# A minibinder on a plant leucine-rich repeat surface

The surface under this binder was a stretch of repeating strands and their neighbouring loops, rich in charged side chains and dotted with aromatic rings. It belonged to a leucine-rich repeat-containing N-terminal plant-type domain-containing protein from Pentapetalae. Every structure and binding effect here was computed, and none was measured.

Here is the target: MLKHRVLKNQNLQGSLPPDLSRFPYLQEIDLSRNYLNGTIPREWGATQMVNISMVGNRFTGPIPKEIGNISTLVNFTVEFNQFSGVLPPELGNLSRLEKLHLTSNKFTGPLPAAFEKLTALKDFRIGDNQFTGEIPNLIQNWTNLQKLVIQGSGLSGPIPPGIAVLEKMTDLRISDLQGNGTGAPFPPLANLTKLKILILRSCNIIGRIPDFVGEFTSLKTLDLSFNKLDGEIPDNFLGVKQAAYIYLTGNQLNGTVPDWIIKDGKSV

And here is the 70-residue starting binder: EPHYRPLTPEEAKAYFAEGSSDSRQQMAAALRSGGSDEDEVFSARSPNGPVAFTRREFNQMSDEELDELL

Modelled complex:
Amino acid sequence: MLKHRVLKNQNLQGSLPPDLSRFPYLQEIDLSRNYLNGTIPREWGATQMVNISMVGNRFTGPIPKEIGNISTLVNFTVEFNQFSGVLPPELGNLSRLEKLHLTSNKFTGPLPAAFEKLTALKDFRIGDNQFTGEIPNLIQNWTNLQKLVIQGSGLSGPIPPGIAVLEKMTDLRISDLQGNGTGAPFPPLANLTKLKILILRSCNIIGRIPDFVGEFTSLKTLDLSFNKLDGEIPDNFLGVKQAAYIYLTGNQLNGTVPDWIIKDGKSV
Amino acid sequence: EPHYRPLTPEEAKAYFAEGSSDSRQQMAAALRSGGSDEDEVFSARSPNGPVAFTRREFNQMSDEELDELL
Repeated sequence: MLKHRVLKNQNLQGSLPPDLSRFPYLQEIDLSRNYLNGTIPREWGATQMVNISMVGNRFTGPIPKEIGNISTLVNFTVEFNQFSGVLPPELGNLSRLEKLHLTSNKFTGPLPAAFEKLTALKDFRIGDNQFTGEIPNLIQNWTNLQKLVIQGSGLSGPIPPGIAVLEKMTDLRISDLQGNGTGAPFPPLANLTKLKILILRSCNIIGRIPDFVGEFTSLKTLDLSFNKLDGEIPDNFLGVKQAAYIYLTGNQLNGTVPDWIIKDGKSV
Repeated sequence: EPHYRPLTPEEAKAYFAEGSSDSRQQMAAALRSGGSDEDEVFSARSPNGPVAFTRREFNQMSDEELDELL
């Protein structure tokens, strides 16, 4: 019984077969790092797949709405392709989906409202696309979320305050939010004490760096560069001294820069 | 031994300017060292800034390495 089809980096070319009836027990397919083209067949919606990886191919066209019929789907990763169009709202039906990686494609339009239903999500990545609209408030429903990557997605701010409830987050990466001239305050991250990576680069953030940033003692990377942050660095900022990378450049901060930032050779 | 290289500031500006797919394709063509499929260039916004890599380098990345990069 063939449950796994691992074809990673096999120099495969051509398009995907629509008929998978010869593999009725197929749960996992890994097509990553090939030269496959064409579209995802809508017939794949009739499968019982758990994991689909298409990373690093030459796929085009939209994600078919029939993918939302694969109720068993847990991991769907399609980075580094030429997928396009809007995301189908039917992907919101994937109640077991934990990992959705769409980075480096040509997706457009807003994130569908139906994505509020993706309550099992742990890892969501949509960087380097052409999405439109704001980062939606619905992300507050993703209470299992550990990793969020919206770097250069095309989305605009503000960062929704509902992010405050996502206490399992370890990796928060948001950058290059669209929008001009209006600012928003620093998002309310005080309870995200498990953060290892915090990137809020070019997010049009105004006001001071909050004291709670100094409480993120697990940070490896802190990047707050290219915002409109002002005032002084918080008194308790020594709490992030363990971070290997600290980027604060391109803001309106004043006061003294702590010696340990300069002396340790961190990027400022 | 990373399987990628940092983009220069000029390359990053050109690659990510305007968010255009045409700009990304032009930068990929400019970074390509030859005409083969193995010299195809990818780029991404990594946690430590934008990076580029060839298809050859990409195919040698582990899934863990790629997941940490993206």

Each mutant was built on the running best and compared with it.

## Helices 3 and 4 and the surrounding loops

Let's begin with p.Arg55Lys/p.Asp63Phe. The predicted bottom line was much poorer binding. In helix 3, the binder's Arg55 had rested on target Tyr35 and hydrogen-bonded to the backbone of target Asn34 and Gly56. In helix 4, its Asp63 had formed salt bridges with target Lys8 and Arg33, which phenylalanine cannot do. The mutant could not be placed reliably on the target, and either change might have been responsible.

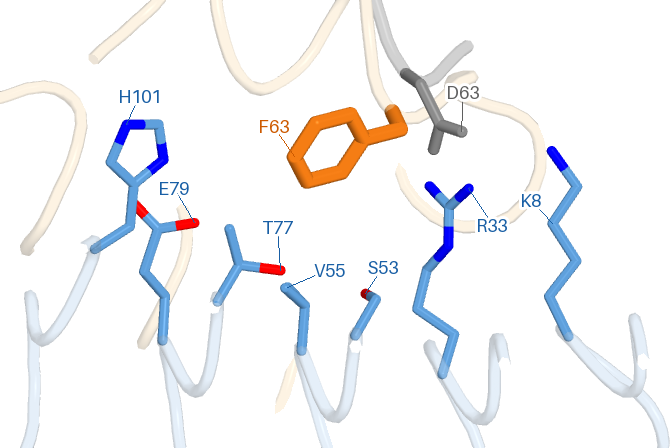
The p.Asp63Phe change near target Lys8 and Arg33, with the old side chain gray, the new one orange and target residues blue. Each close-up shows one of several predicted models, with close polar atoms joined by dashes; the description keeps to bonds found in a majority of the models.

After p.Pro6Tyr/p.Arg32Ser/p.Phe58Met, the binder was predicted to bind tighter. Binder loop positions 6 and 32 had no lasting contact before or after. In helix 3, Met58 kept the phenylalanine's backbone hydrogen bond to target Arg33 and its packing on target Arg33 and Gly56, but lost touch with target Phe80. The contacts did not explain the gain. All three changes entered the running best.

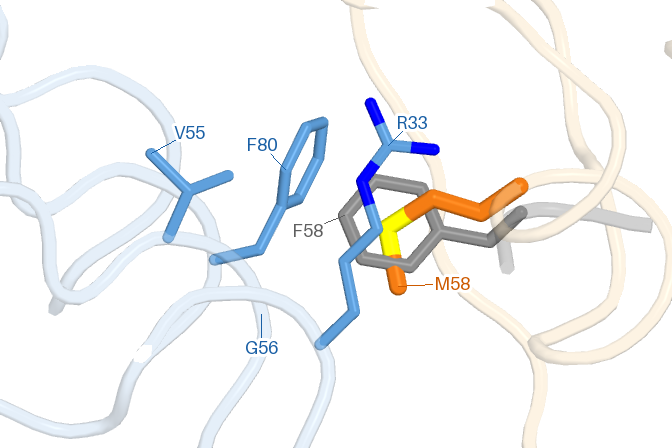
The p.Phe58Met change with target Arg33, Val55, Gly56 and Phe80.

With p.Glu18Lys, the modelled binder held on about as tightly as the running best did. Neither side chain at this loop position engaged the target steadily, so the reversed charge presumably had little to act on. Glu18 stayed.

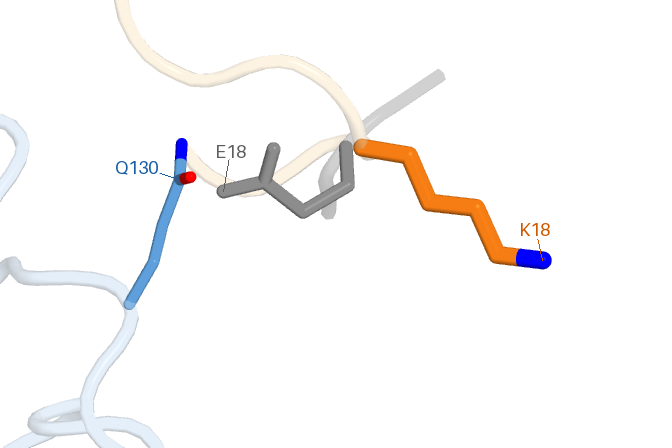
The p.Glu18Lys change with target Gln130.

For p.Arg55Asp/p.Leu66Val, the prediction was a severe impairment, with no trustworthy placement of the binder. An aspartate might have seemed suited to the nearby target Arg58, but it could not donate the hydrogen bonds that binder Arg55 gave to the target backbone. Leu66, in binder helix 4, had only grazed target Arg33 and Val55. That made position 55 the likelier cause, though the pair was not separated.

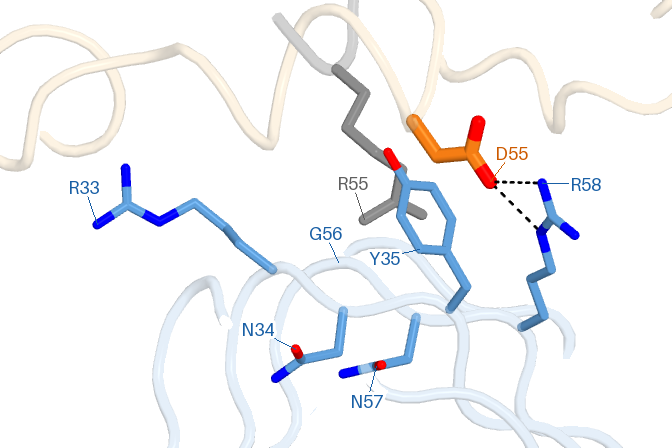
The p.Arg55Asp change with target Asn34, Tyr35, Gly56 and Arg58.

Owing to p.Phe16Tyr/p.Asp37Pro, the predicted complex strengthened. Position 16, in binder helix 1, lost its faint contact with target Asp128. In a loop, Pro37 still packed on target Tyr35 but gave up the salt bridge to target Arg58. Elsewhere, binder Ala44 eased off target Phe80, and binder Arg45 traded a backbone hydrogen bond to target Asp128 for one to target Arg173. Proline may have stiffened the loop usefully, but neither change was tested alone. Both were carried forward.

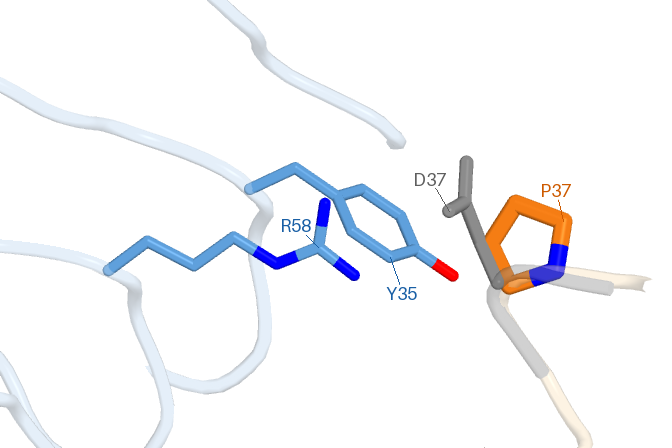
The p.Asp37Pro change with target Tyr35 and Arg58.

The computed outcome of p.Arg55Tyr was a loss of binding. Back in helix 3, the tyrosine packed on target Tyr35 and hydrogen-bonded to the backbone of target Asn57, but the bonds to target Asn34 and Gly56 were gone. Binder Arg45 also lost its bond to target Arg173. Removing a positive charge from beside target Arg58, and adding some packing elsewhere, apparently could not compensate. Arg55 stayed.

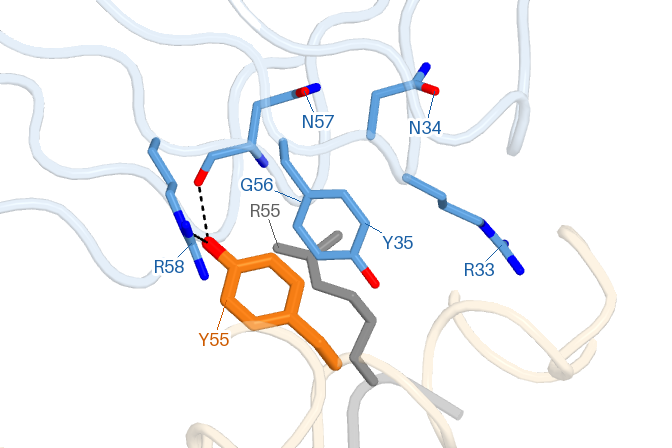
The p.Arg55Tyr change with target Asn34, Tyr35, Gly56, Asn57 and Arg58.

## Helix 2 and the binder's C-terminal end

The bottom line on p.Ser21Thr/p.Ala44His was poorer predicted binding. In helix 2, Thr21 turned a glancing contact with target Gln130 into packing and a hydrogen bond. In strand 1, His44 packed on target Phe80, which alanine had only brushed. Next door, however, binder Arg45 lost its packing on target Asp128 and its bond to target Arg173. The added bulk may have shifted the strand, and the mutant was dropped.

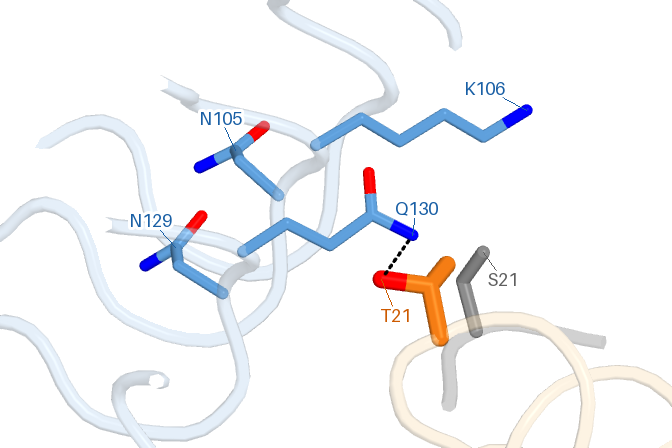
The p.Ser21Thr change with target Lys106 and Gln130.

After p.Tyr15Glu/p.Glu68Tyr/p.Leu70Val, the binder was predicted to bind much as before. Position 15, in helix 1, remained without a steady partner, while Tyr68 in helix 4 just reached target Arg173. At the binder's tip, Val70 kept the packing on target Glu79 and Phe80 and added target Thr103, but lost a backbone hydrogen bond to target Arg173. These small shifts may have cancelled, and none was kept.

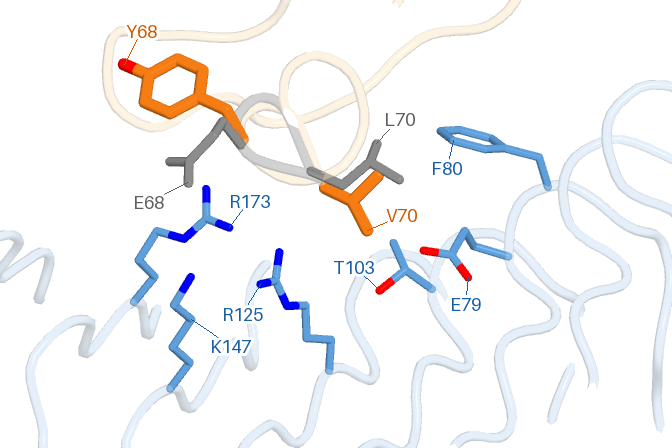
The p.Leu70Val/p.Glu68Tyr changes with target Glu79, Phe80, Thr103 and Arg173.

With p.Pro37Ala/p.Leu70Met, the binder was expected to hold on about as tightly as the running best. Ala37 still lay against target Tyr35, and Met70 reproduced the leucine's contacts with target Glu79, Phe80 and Arg173. Both positions seemed to accept another nonpolar side chain, which weakened the idea that proline's stiffness was essential. The running best stood.

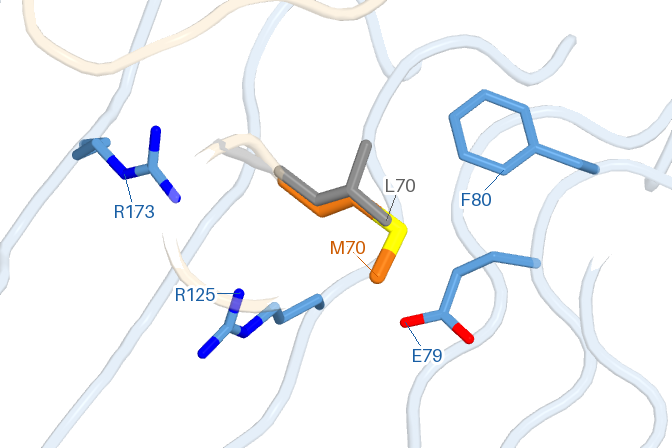
The p.Leu70Met change with target Glu79, Phe80 and Arg173.

For p.Gln25Met/p.Leu66Thr/p.Leu69Ala, the prediction was a large impairment. In helix 2, Met25 skimmed target Lys106 as glutamine had. In helix 4, Thr66 gained a hydrogen bond to target Arg33, and Ala69 lost a faint contact with target Arg173. Binder Asp67 gained a salt bridge to target Lys99, but binder Arg45 again lost its Asp128 packing and Arg173 bond. Perhaps the leucines had supported the binder's own fold, since their target contacts were too slight to explain the loss. All three changes were discarded.

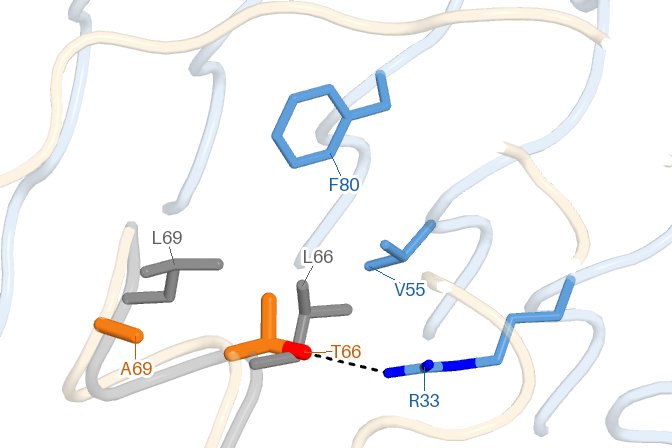
The p.Leu66Thr/p.Leu69Ala changes with target Arg33, Val55 and Phe80.

## The binder's strands

Owing to p.Tyr15Phe/p.Tyr16Leu/p.Arg45Val, the modelled complex weakened sharply. The new helix 1 residues made only fleeting contacts, Phe15 with target Asp128 and Leu16 with target Asp176. In strand 1, binder Arg45 had formed salt bridges with both of those aspartates, whereas Val45 kept only the packing on target Gln151. Leaving that acidic pair without its positive partner was the likeliest cause, though not an isolated one. The mutant was set aside.

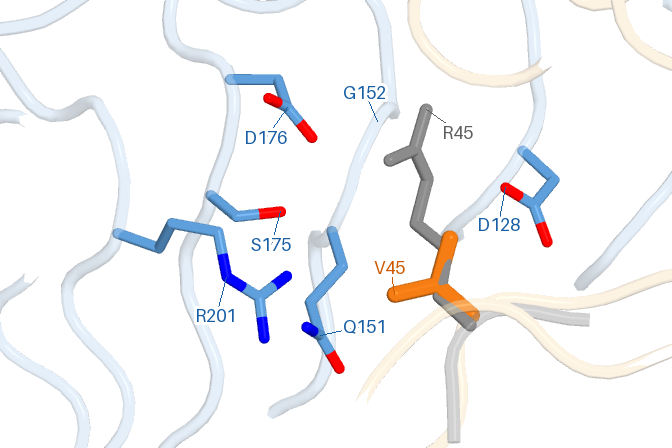
The p.Arg45Val change with target Asp128, Gln151 and Asp176.

The predicted outcome of p.Arg45Lys/p.Met58Gln was a large loss of binding. Lys45 kept the salt bridge to target Asp176 but not to target Asp128, and its backbone bond moved from target Arg173 to Asp128. Lysine's compact charged tip may span two acids less well than arginine's broad one. Meanwhile, binder Gln58 kept the backbone bond to target Arg33 without packing on it, and binder Asp67 lost its salt bridge to target Arg125. Either change could have contributed, and neither was kept.

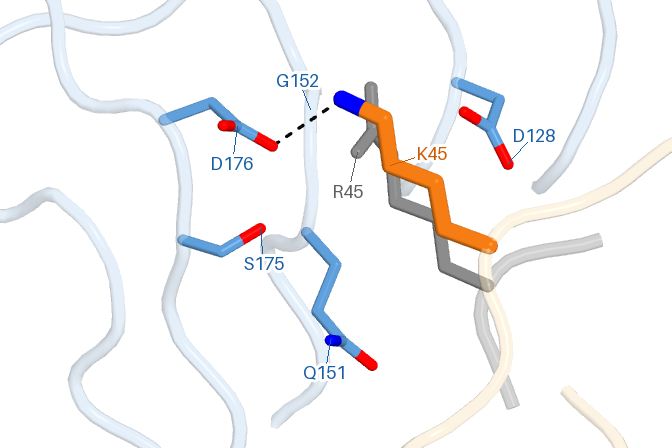
The p.Arg45Lys change with target Asp128, Gln151 and Asp176.

The bottom line on p.Phe42Ile was far poorer predicted binding, from a single change in strand 1. Isoleucine still packed on target Phe80, but binder Arg45 lost its bond to target Arg173, and binder Met58 came off target Arg33. A flat aromatic ring probably seated the binder in a way that a branched side chain could not. Phe42 stayed.

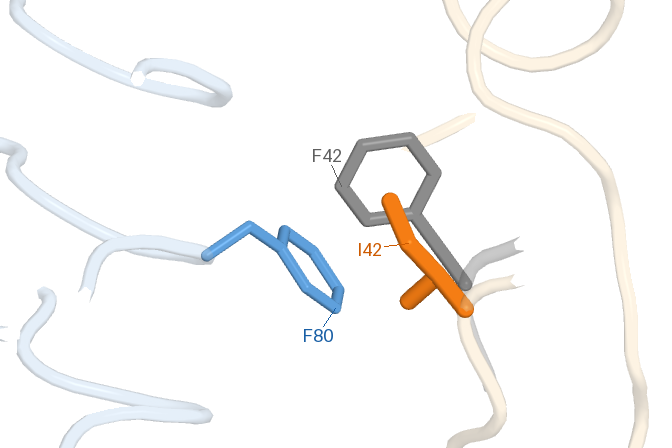
The p.Phe42Ile change with target Phe80.

After p.Pro47Asn/p.Phe53Leu/p.Arg55Lys, the binder was predicted to bind more loosely. In a loop, Asn47 hydrogen-bonded to target Arg173 but lost proline's packing on target Ile197. In strand 2, Leu53 no longer reached target Phe80. The binder's Arg45 bond to target Arg173 and Asp67 salt bridge to target Arg125 also disappeared. Lys55, though, retained arginine's hydrogen bonds and Tyr35 packing, which suggested that p.Asp63Phe had been the more disruptive change in the first mutant. The running best was unchanged.

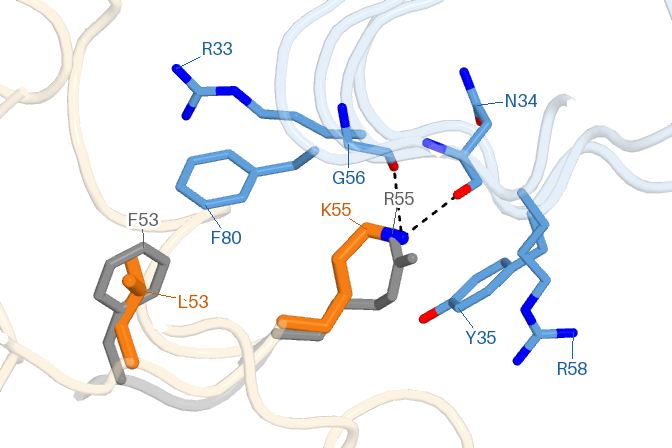
The p.Arg55Lys/p.Phe53Leu changes with target Asn34, Tyr35, Gly56 and Phe80.

## The rim of the interface

With p.Leu69Ile, the modelled binder held on about as tightly as the running best. This helix 4 position lost only a marginal contact with target Arg173, so that contact probably mattered little. Leu69 stayed.

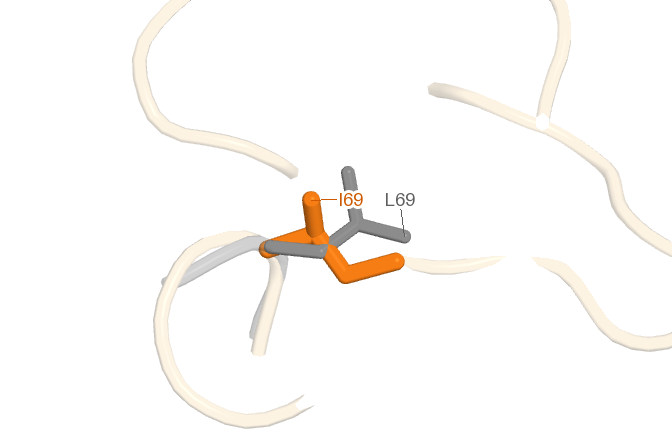
The p.Leu69Ile change, with no target residue near enough to draw.

For p.Ser43Val, the prediction was an improvement. Both side chains at this strand 1 position merely brushed target Phe80 and Ser104, so contacts offered no explanation. Valine favors strand conformations, and it may have steadied the segment carrying binder Phe42 and Arg45. The change was kept.

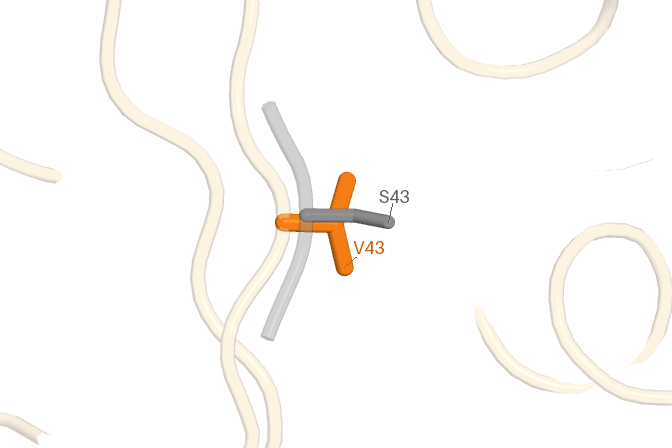
The p.Ser43Val change, with no target residue near enough to draw.

## What this surface wanted

The overall best carried p.Pro6Tyr/p.Phe16Tyr/p.Arg32Ser/p.Asp37Pro/p.Ser43Val/p.Phe58Met. It had a confidently modelled interface and was predicted to bind far better than the start.

Here is its sequence: EPHYRYLTPEEAKAYYAEGSSDSRQQMAAALSSGGSPEDEVFVARSPNGPVAFTRREMNQMSDEELDELL

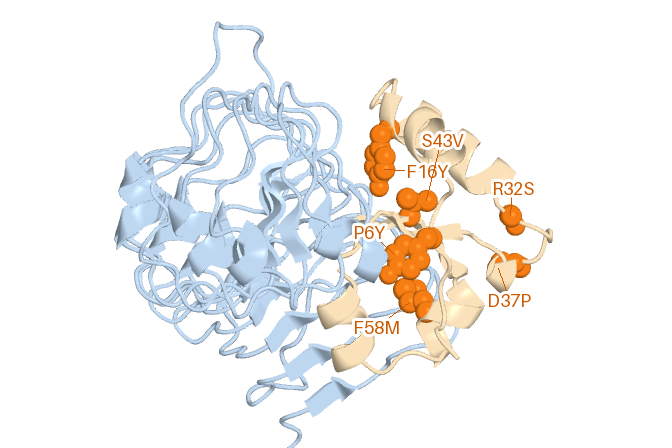
The whole final complex, with the target pale blue, the binder pale orange and side chains that differ from the start as orange spheres.

The predictions favored arginine at binder position 45, spanning target Asp128 and Asp176 with a backbone bond to target Arg173. They favored phenylalanine against target Phe80, clearly at binder position 42 and more tentatively at 53. Binder position 55 appeared to need a long hydrogen-bond donor for the target backbone at Asn34 and Gly56, with arginine the best supported.

Around these, the favored design set binder Asp63 against target Lys8 and Arg33, Asp67 against target Arg125, Met58 on target Arg33, and Pro47 on target Arg173 and Ile197. Valine suited binder position 43, while positions 37 and 70 tolerated other nonpolar residues.

The predictions argued against replacing binder Phe42 or Arg45, and against tyrosine or aspartate at position 55. Less firmly, they argued against losing the acid at binder position 63 or shrinking Leu66. Above all, they discouraged buying a new local contact at the expense of the binder's Arg45 network.